Side-chain changes in a minibinder against a molybdenum-binding protein

The site on this molybdenum-binding protein from Desulfomonile tiedjei posed a mixed chemical problem. Its largely helical surface placed a tryptophan and several leucines among arginines and glutamates, so a binder had to cover nonpolar groups while accommodating charges of both signs. All structures and binding effects described here were predicted by computation, and none was measured.

Target sequence: MVLRVRSKIWIENDKGQLVIGTGRLRILQTILETGSINKAAQKLKQPFRAVWGKIKATEERCGFKIVERTSEGSKLTREGLELLWTYTRLRNRCEKFTDTQFSDLFGTSATTQDPKDTAEH

Starting 65-residue minibinder: EEEEEEEENERLMKYSIKYFVDFYKSSGKTSKKKLKSELKMLFKLFEDFGVSKKELLKMLKKAMQ

Structure prediction before any mutation:
């Protein structure tokens, strides 16, 4: 039997409200992919109003705009891109630390390393 | 799951390079200090993804052509 560790991280504001976690990350990532909130909602199989509402909630909770309109659809603001950068960096670092701790505490043969190592993209 | 995170990271890197190139091309309206700050953040992001400074510079050079 081979064991694996997984971890999940979300960021809250000082009122304990969700700003960004895996769900909001998927929304922002799908906007990056599609260039449109409407197309992102379709791909996520969520109503447009639900996706739009989640974006607006995050903006209210963090105090800055994260998505802006373009002539072709939507894109991240600089602040939104920085939020995405910072969250992704935090997640990567925490996952790496958790994997190392799991390996140390449960033995070396129970490694949690992804079959796809951290090779370049 | 793990493959999804890999795709997310790749997409973010591709988008970030395009963002920086567009930012650089509009640099006539942007201070040299701000341009250096943006580049520094890009290096930090790519380092966390296991991409060396040398590799990132090659990617930026190609994207600017």

Helix 1 of the binder lay against target Gln29, Leu32 and Glu33 and along the target helix bearing Arg78, Trp85 and Arg91. Binder helix 2 met that same helix between Arg78 and Arg93. Each candidate was made from the best design so far and compared with it.

(1) K34D, in helix 2, lowered the predicted affinity. Neither lysine nor aspartate held a steady contact with the target. Elsewhere, binder Glu2 and Glu4 lost their salt bridges to target Arg4 and Arg26, and binder Glu8 stopped packing against Gln29, while binder Tyr15 reached Glu33. The charge reversal may have acted indirectly, but local contacts did not explain the result. The starting design was retained.

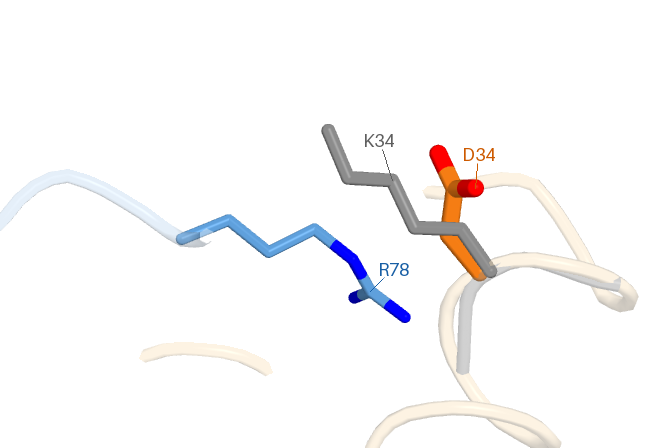
K34D near target Arg78, with the old binder laid onto the new pose, the old side chain in gray, the new one in orange and the target residue in blue. Throughout, dashed lines are the polar contacts of just the one model drawn; a bond that most other predictions lack is treated as absent in the text.

(2) With E6F, in helix 1, the candidate was predicted to bind worse. The phenylalanine, like the glutamate, found no lasting partner, so its hydrophobic ring added nothing to the interface. Binder Arg11 also lost its hydrogen bond to target Gln29 and its contact with Leu32, and binder Tyr19 no longer rested against Arg78. The change was dropped.

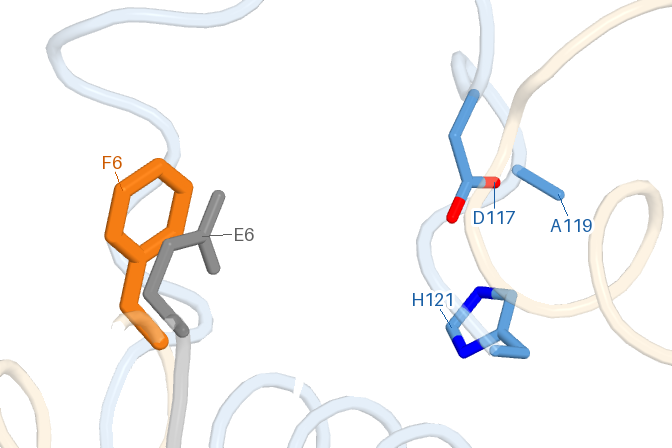
E6F with target Asp117, Ala119 and His121.

(3) R11Y/E38D made the design far less likely to bind, by the model. In helix 1, Arg11 had hydrogen-bonded to target Gln29, lain against Leu32 and formed a salt bridge with Glu33; in helix 2, Glu38 had paired with target Arg78. The candidate could not be placed reliably and was discarded. Losing the positive charge opposite Glu33 was a plausible cause, though it could not be separated from the shorter acid at position 38.

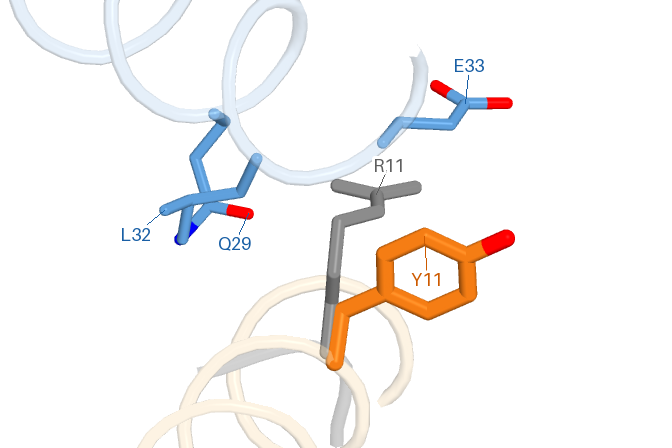
R11Y laid onto the earlier design's pose, with target Gln29, Leu32 and Glu33.

(4) Y15R/S16F, both in helix 1, gave a much lower predicted affinity. Binder Tyr15 had covered target Leu32 and Leu81, and Ser16 had sat against target Trp85 and hydrogen-bonded to it. No dependable bound arrangement emerged. A charge beside the leucines, a bulky ring crowding the tryptophan, or both may have been responsible. Neither change was kept.

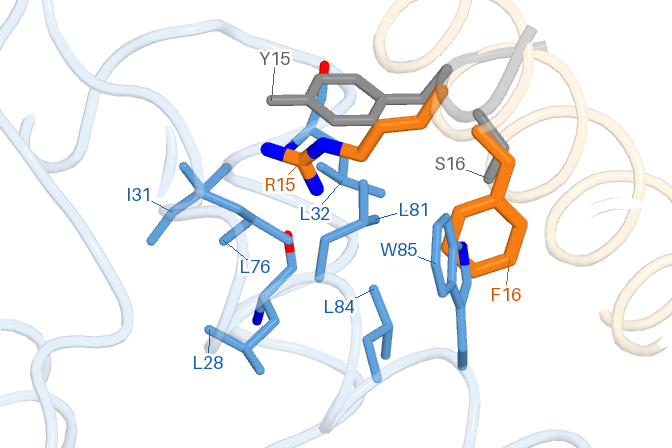
Y15R/S16F laid onto the earlier design's pose, with target residues including Leu32, Leu81 and Trp85.

(5) The L45E candidate, altered in helix 2, was expected to be a far weaker binder. Leu45 had lain against target Trp85 and Arg89, and with glutamate there the binder's position became uncertain. Although an acid could in principle pair with Arg89, the cost of burying a charge against the tryptophan probably outweighed that opportunity. Leucine stayed.

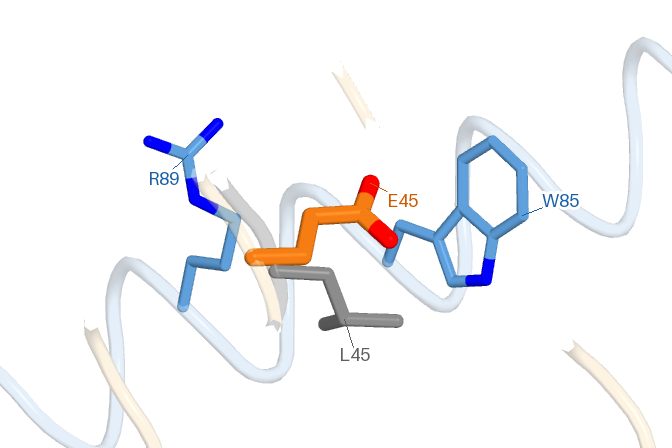
L45E laid onto the earlier design's pose, with target Trp85 and Arg89.

(6) With L45S/F49L, the modelled interface deteriorated severely. These helix 2 positions had covered target Trp85 and Arg89 through Leu45, and Thr88 through Phe49; the new contacts could not be assigned with confidence. Serine was probably too small and polar to replace leucine, but its effect was not isolated. The starting design remained the best so far.

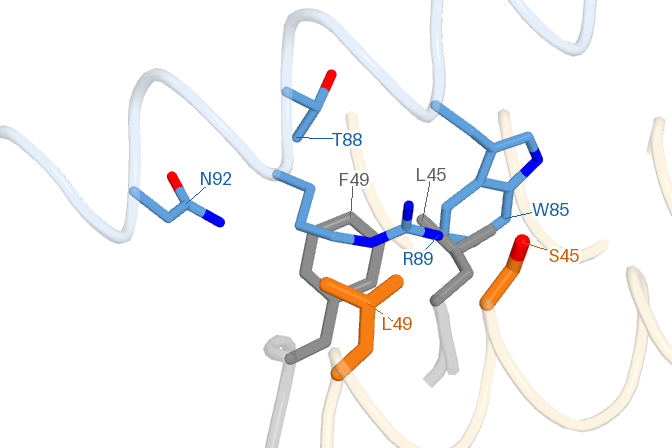
L45S/F49L with target Trp85, Thr88, Arg89 and Asn92.

(7) E38L, in helix 2, raised the predicted affinity. The glutamate had formed a salt bridge with target Arg78, whereas the leucine settled against Trp85. Binder Tyr19 gained contact with target Leu32 and a hydrogen bond to the Leu76 backbone, and Tyr15 reached Glu33, although binder Glu4, Glu5 and Glu8 gave up contacts. Covering the tryptophan was apparently worth more than an ion pair, for which water competes. This candidate became the best design so far.

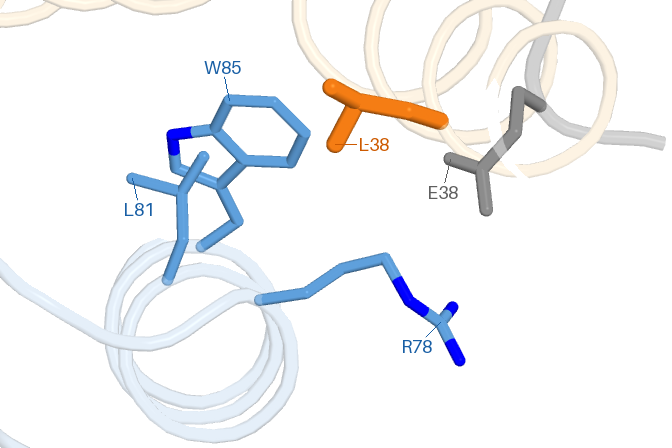
E38L with target Arg78, Leu81 and Trp85.

(8) L45M, added to the E38L design, was predicted to bind worse. Methionine preserved the contact with target Trp85 but not that with Arg89, while binder Glu8 rearranged against target Gln29. Hydrophobicity alone therefore seemed insufficient at position 45, where branched leucine may have fitted better than a flexible, unbranched chain. The change was not carried forward.

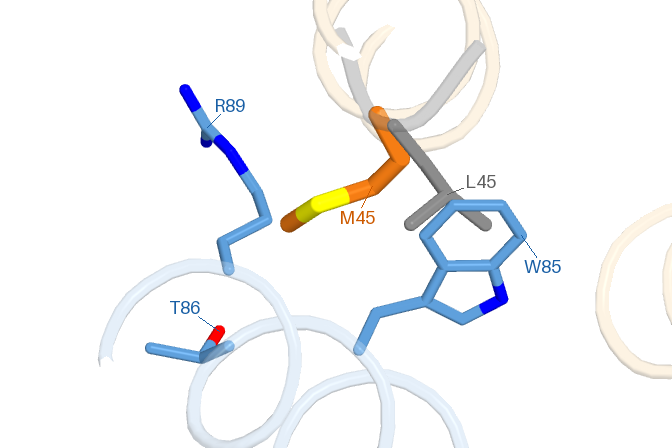
L45M with target Trp85, Thr86 and Arg89.

(9) After D48L, in helix 2, predicted affinity was far lower. Aspartate had formed salt bridges with target Arg89 and Arg93. Leucine touched Thr88, Arg89 and Asn92 but offered the arginines no countercharge, and binder Leu45 lost its contact with Arg89. Unlike the acid at position 38, this one appeared to supply something that nonpolar packing could not replace, and it was retained.

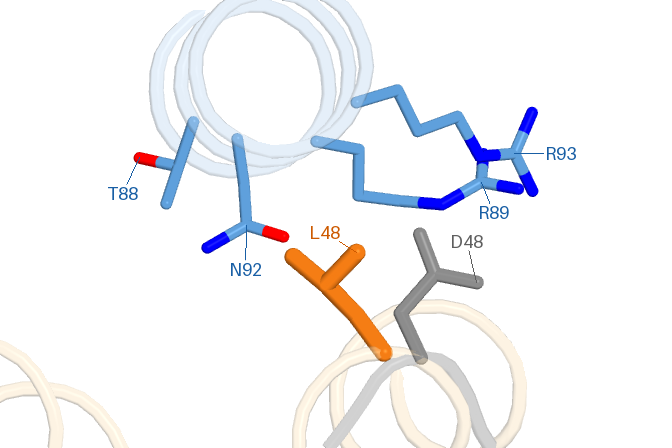
D48L with target Thr88, Arg89, Asn92 and Arg93.

(10) L45Q/D48E was expected to give a weaker binder. Glu48 maintained the salt bridges to target Arg89 and Arg93, but Gln45 held on to Trp85 without reaching Arg89. Binder Leu38 and Leu42 came away from Trp85, while Leu12 and Met13 moved onto it. This pattern suggested that the polar glutamine disturbed packing around the tryptophan, although a cost from the longer acid could not be excluded. Both changes were dropped.

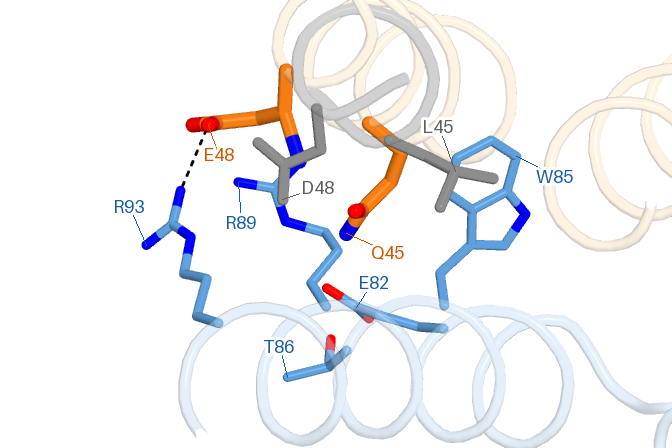
L45Q/D48E with target residues including Trp85, Arg89 and Arg93.

(11) N9D, in helix 1, left predicted affinity about the same. In the best design so far, Asn9 hydrogen-bonded to target Asn92, which the aspartate only grazed. Binder Glu8 meanwhile exchanged its backbone hydrogen bond with target Gln29 for another hydrogen bond and packing against that residue. The Asn9 bond was presumably either minor or compensated, and the change was not adopted.

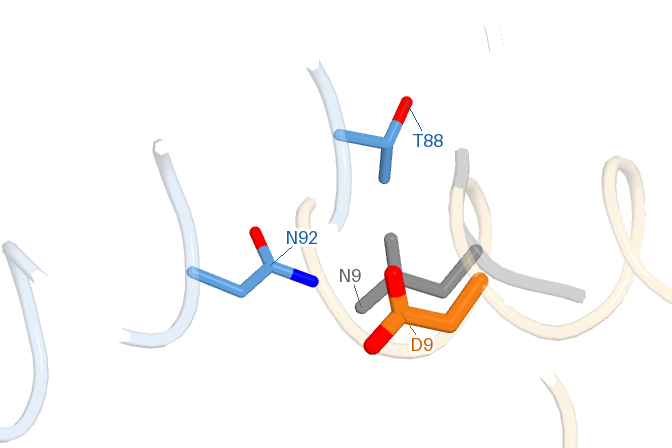
N9D with target Thr88 and Asn92.

(12) With M41K/F49L, both in helix 2, the modelled interface improved. Lys41 kept methionine's contacts with target Glu82 and Trp85 and added a salt bridge to Glu82, as suits a hydrocarbon chain ending in a charge. Phe49 had by now only brushed target Thr88 and Asn92, whereas Leu49 packed against Asn92. Binder Tyr19 also gained a hydrogen bond to the target Arg78 backbone, and binder Arg11 and Leu45 gained packing against Glu33 and Thr88, respectively. Neither change could be credited alone; both joined E38L in the best design so far.

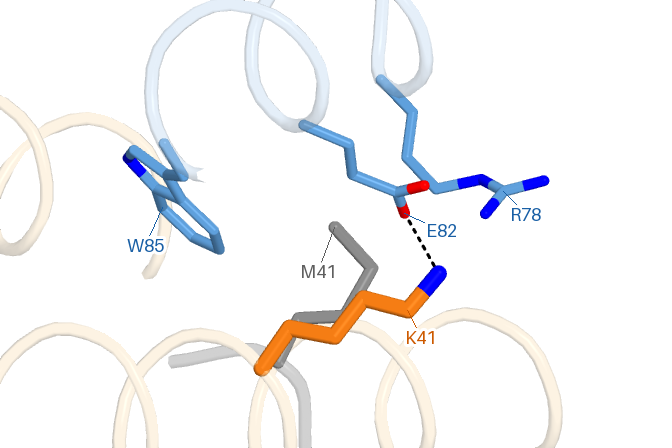
M41K with target Arg78, Glu82 and Trp85.

(13) L57M, in helix 3, was predicted to bind about equally well. Neither side chain engaged the target consistently, and an exchange of similar nonpolar residues outside the interface probably had little to act on. Leucine was kept.

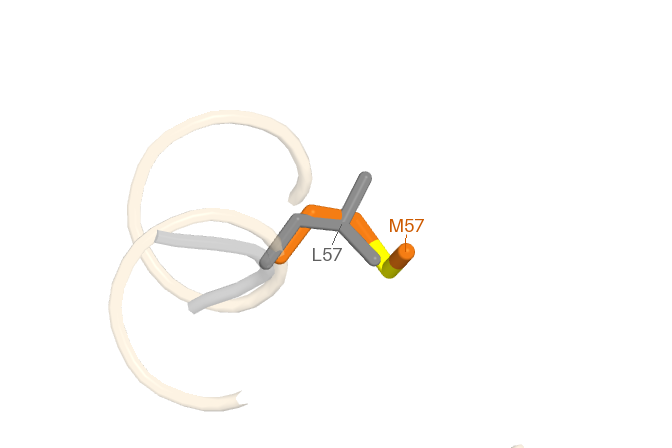
L57M, with no target residue close enough to be drawn.

(14) Y15A, in helix 1, made no appreciable difference to predicted affinity. Alanine still touched target Leu32 and Glu33, as tyrosine had, although binder Tyr19 lost its hydrogen bond to the Arg78 backbone. The aromatic ring thus seemed dispensable in this design, but its removal was not carried forward.

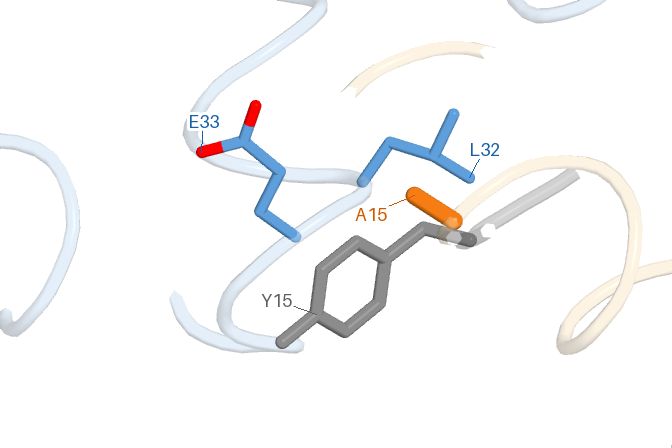
Y15A with target Leu32 and Glu33.

(15) The Y15A/K44A candidate was about as likely to bind, by the model, as the best design so far. Ala15 again met target Leu32 and Glu33, while in helix 2 Ala44 scarcely reached Arg89, against which lysine had lain. Binder Tyr19 lost its hydrogen bonds to the backbone of target Leu76 and Arg78, and binder Ser37 gained one to Arg78. Neither large side chain appeared essential, and the candidate was not adopted.

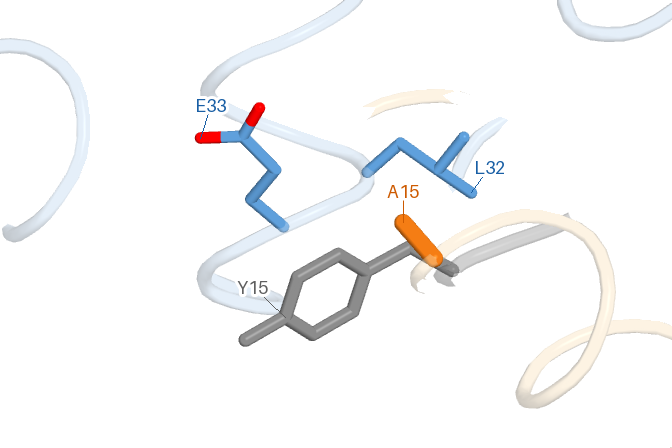
Y15A in the Y15A/K44A candidate, with target Leu32 and Glu33.

(16) With K34D/S37E, in helix 2, predicted affinity was essentially unchanged. Lys34 had made only glancing contact with target Arg78, and Ser37 had no steady partner. Asp34 formed a backbone hydrogen bond with Arg78, and Glu37 a salt bridge. These interactions may have only repaid the cost of displacing water, or S37E may have offset a penalty like that seen for K34D in candidate 1. Neither change was kept.

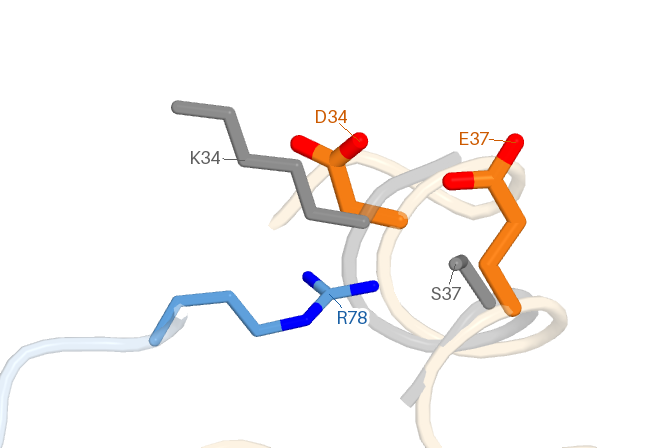
K34D/S37E with target Arg78.

The best design overall was candidate 12, which carried E38L/M41K/F49L. It was predicted to bind far better than the starting design, with a confidently modelled interface.

Final sequence: EEEEEEEENERLMKYSIKYFVDFYKSSGKTSKKKLKSLLKKLFKLFEDLGVSKKELLKMLKKAMQ

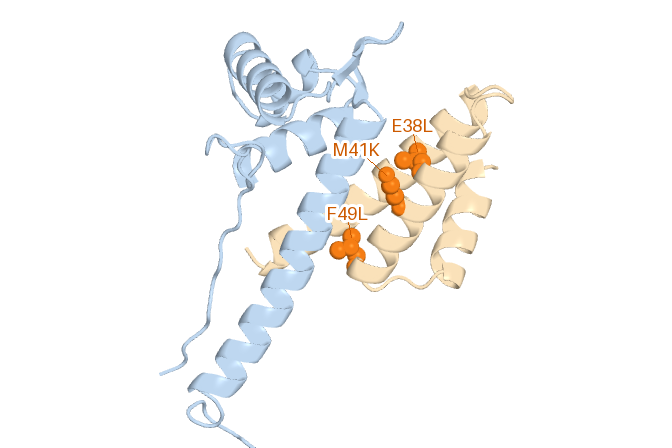
The final complex, with the target in pale blue, the binder in pale orange and the E38L/M41K/F49L side chains as orange spheres.

The predictions favored a binder that surrounded target Trp85 with nonpolar side chains and matched the charges beside it. On binder helix 2, this meant leucines at 38, 42 and 45 and an acid at 48 facing target Arg89 and Arg93. Lysine at 41, opposite target Glu82, and leucine at 49 were favored as a pair. On helix 1, Leu12 and Tyr19 covered target leucines, the small Ser16 hydrogen-bonded to Trp85, Arg11 paired with Glu33, and glutamates met target Arg4 and Arg91, although these roles were not tested singly.

The predictions disfavored every replacement tried for binder Leu45, even methionine, as well as removal of the charge at 48 and the pairs R11Y/E38D and Y15R/S16F. Positions 9, 15, 44 and 57 tolerated the changes tried in candidates 11 and 13 to 15, but E6F and K34D alone showed that residues without steady target contacts could still matter. Pairing an acid with target Arg78 brought no evident predicted benefit, whereas covering Trp85 did.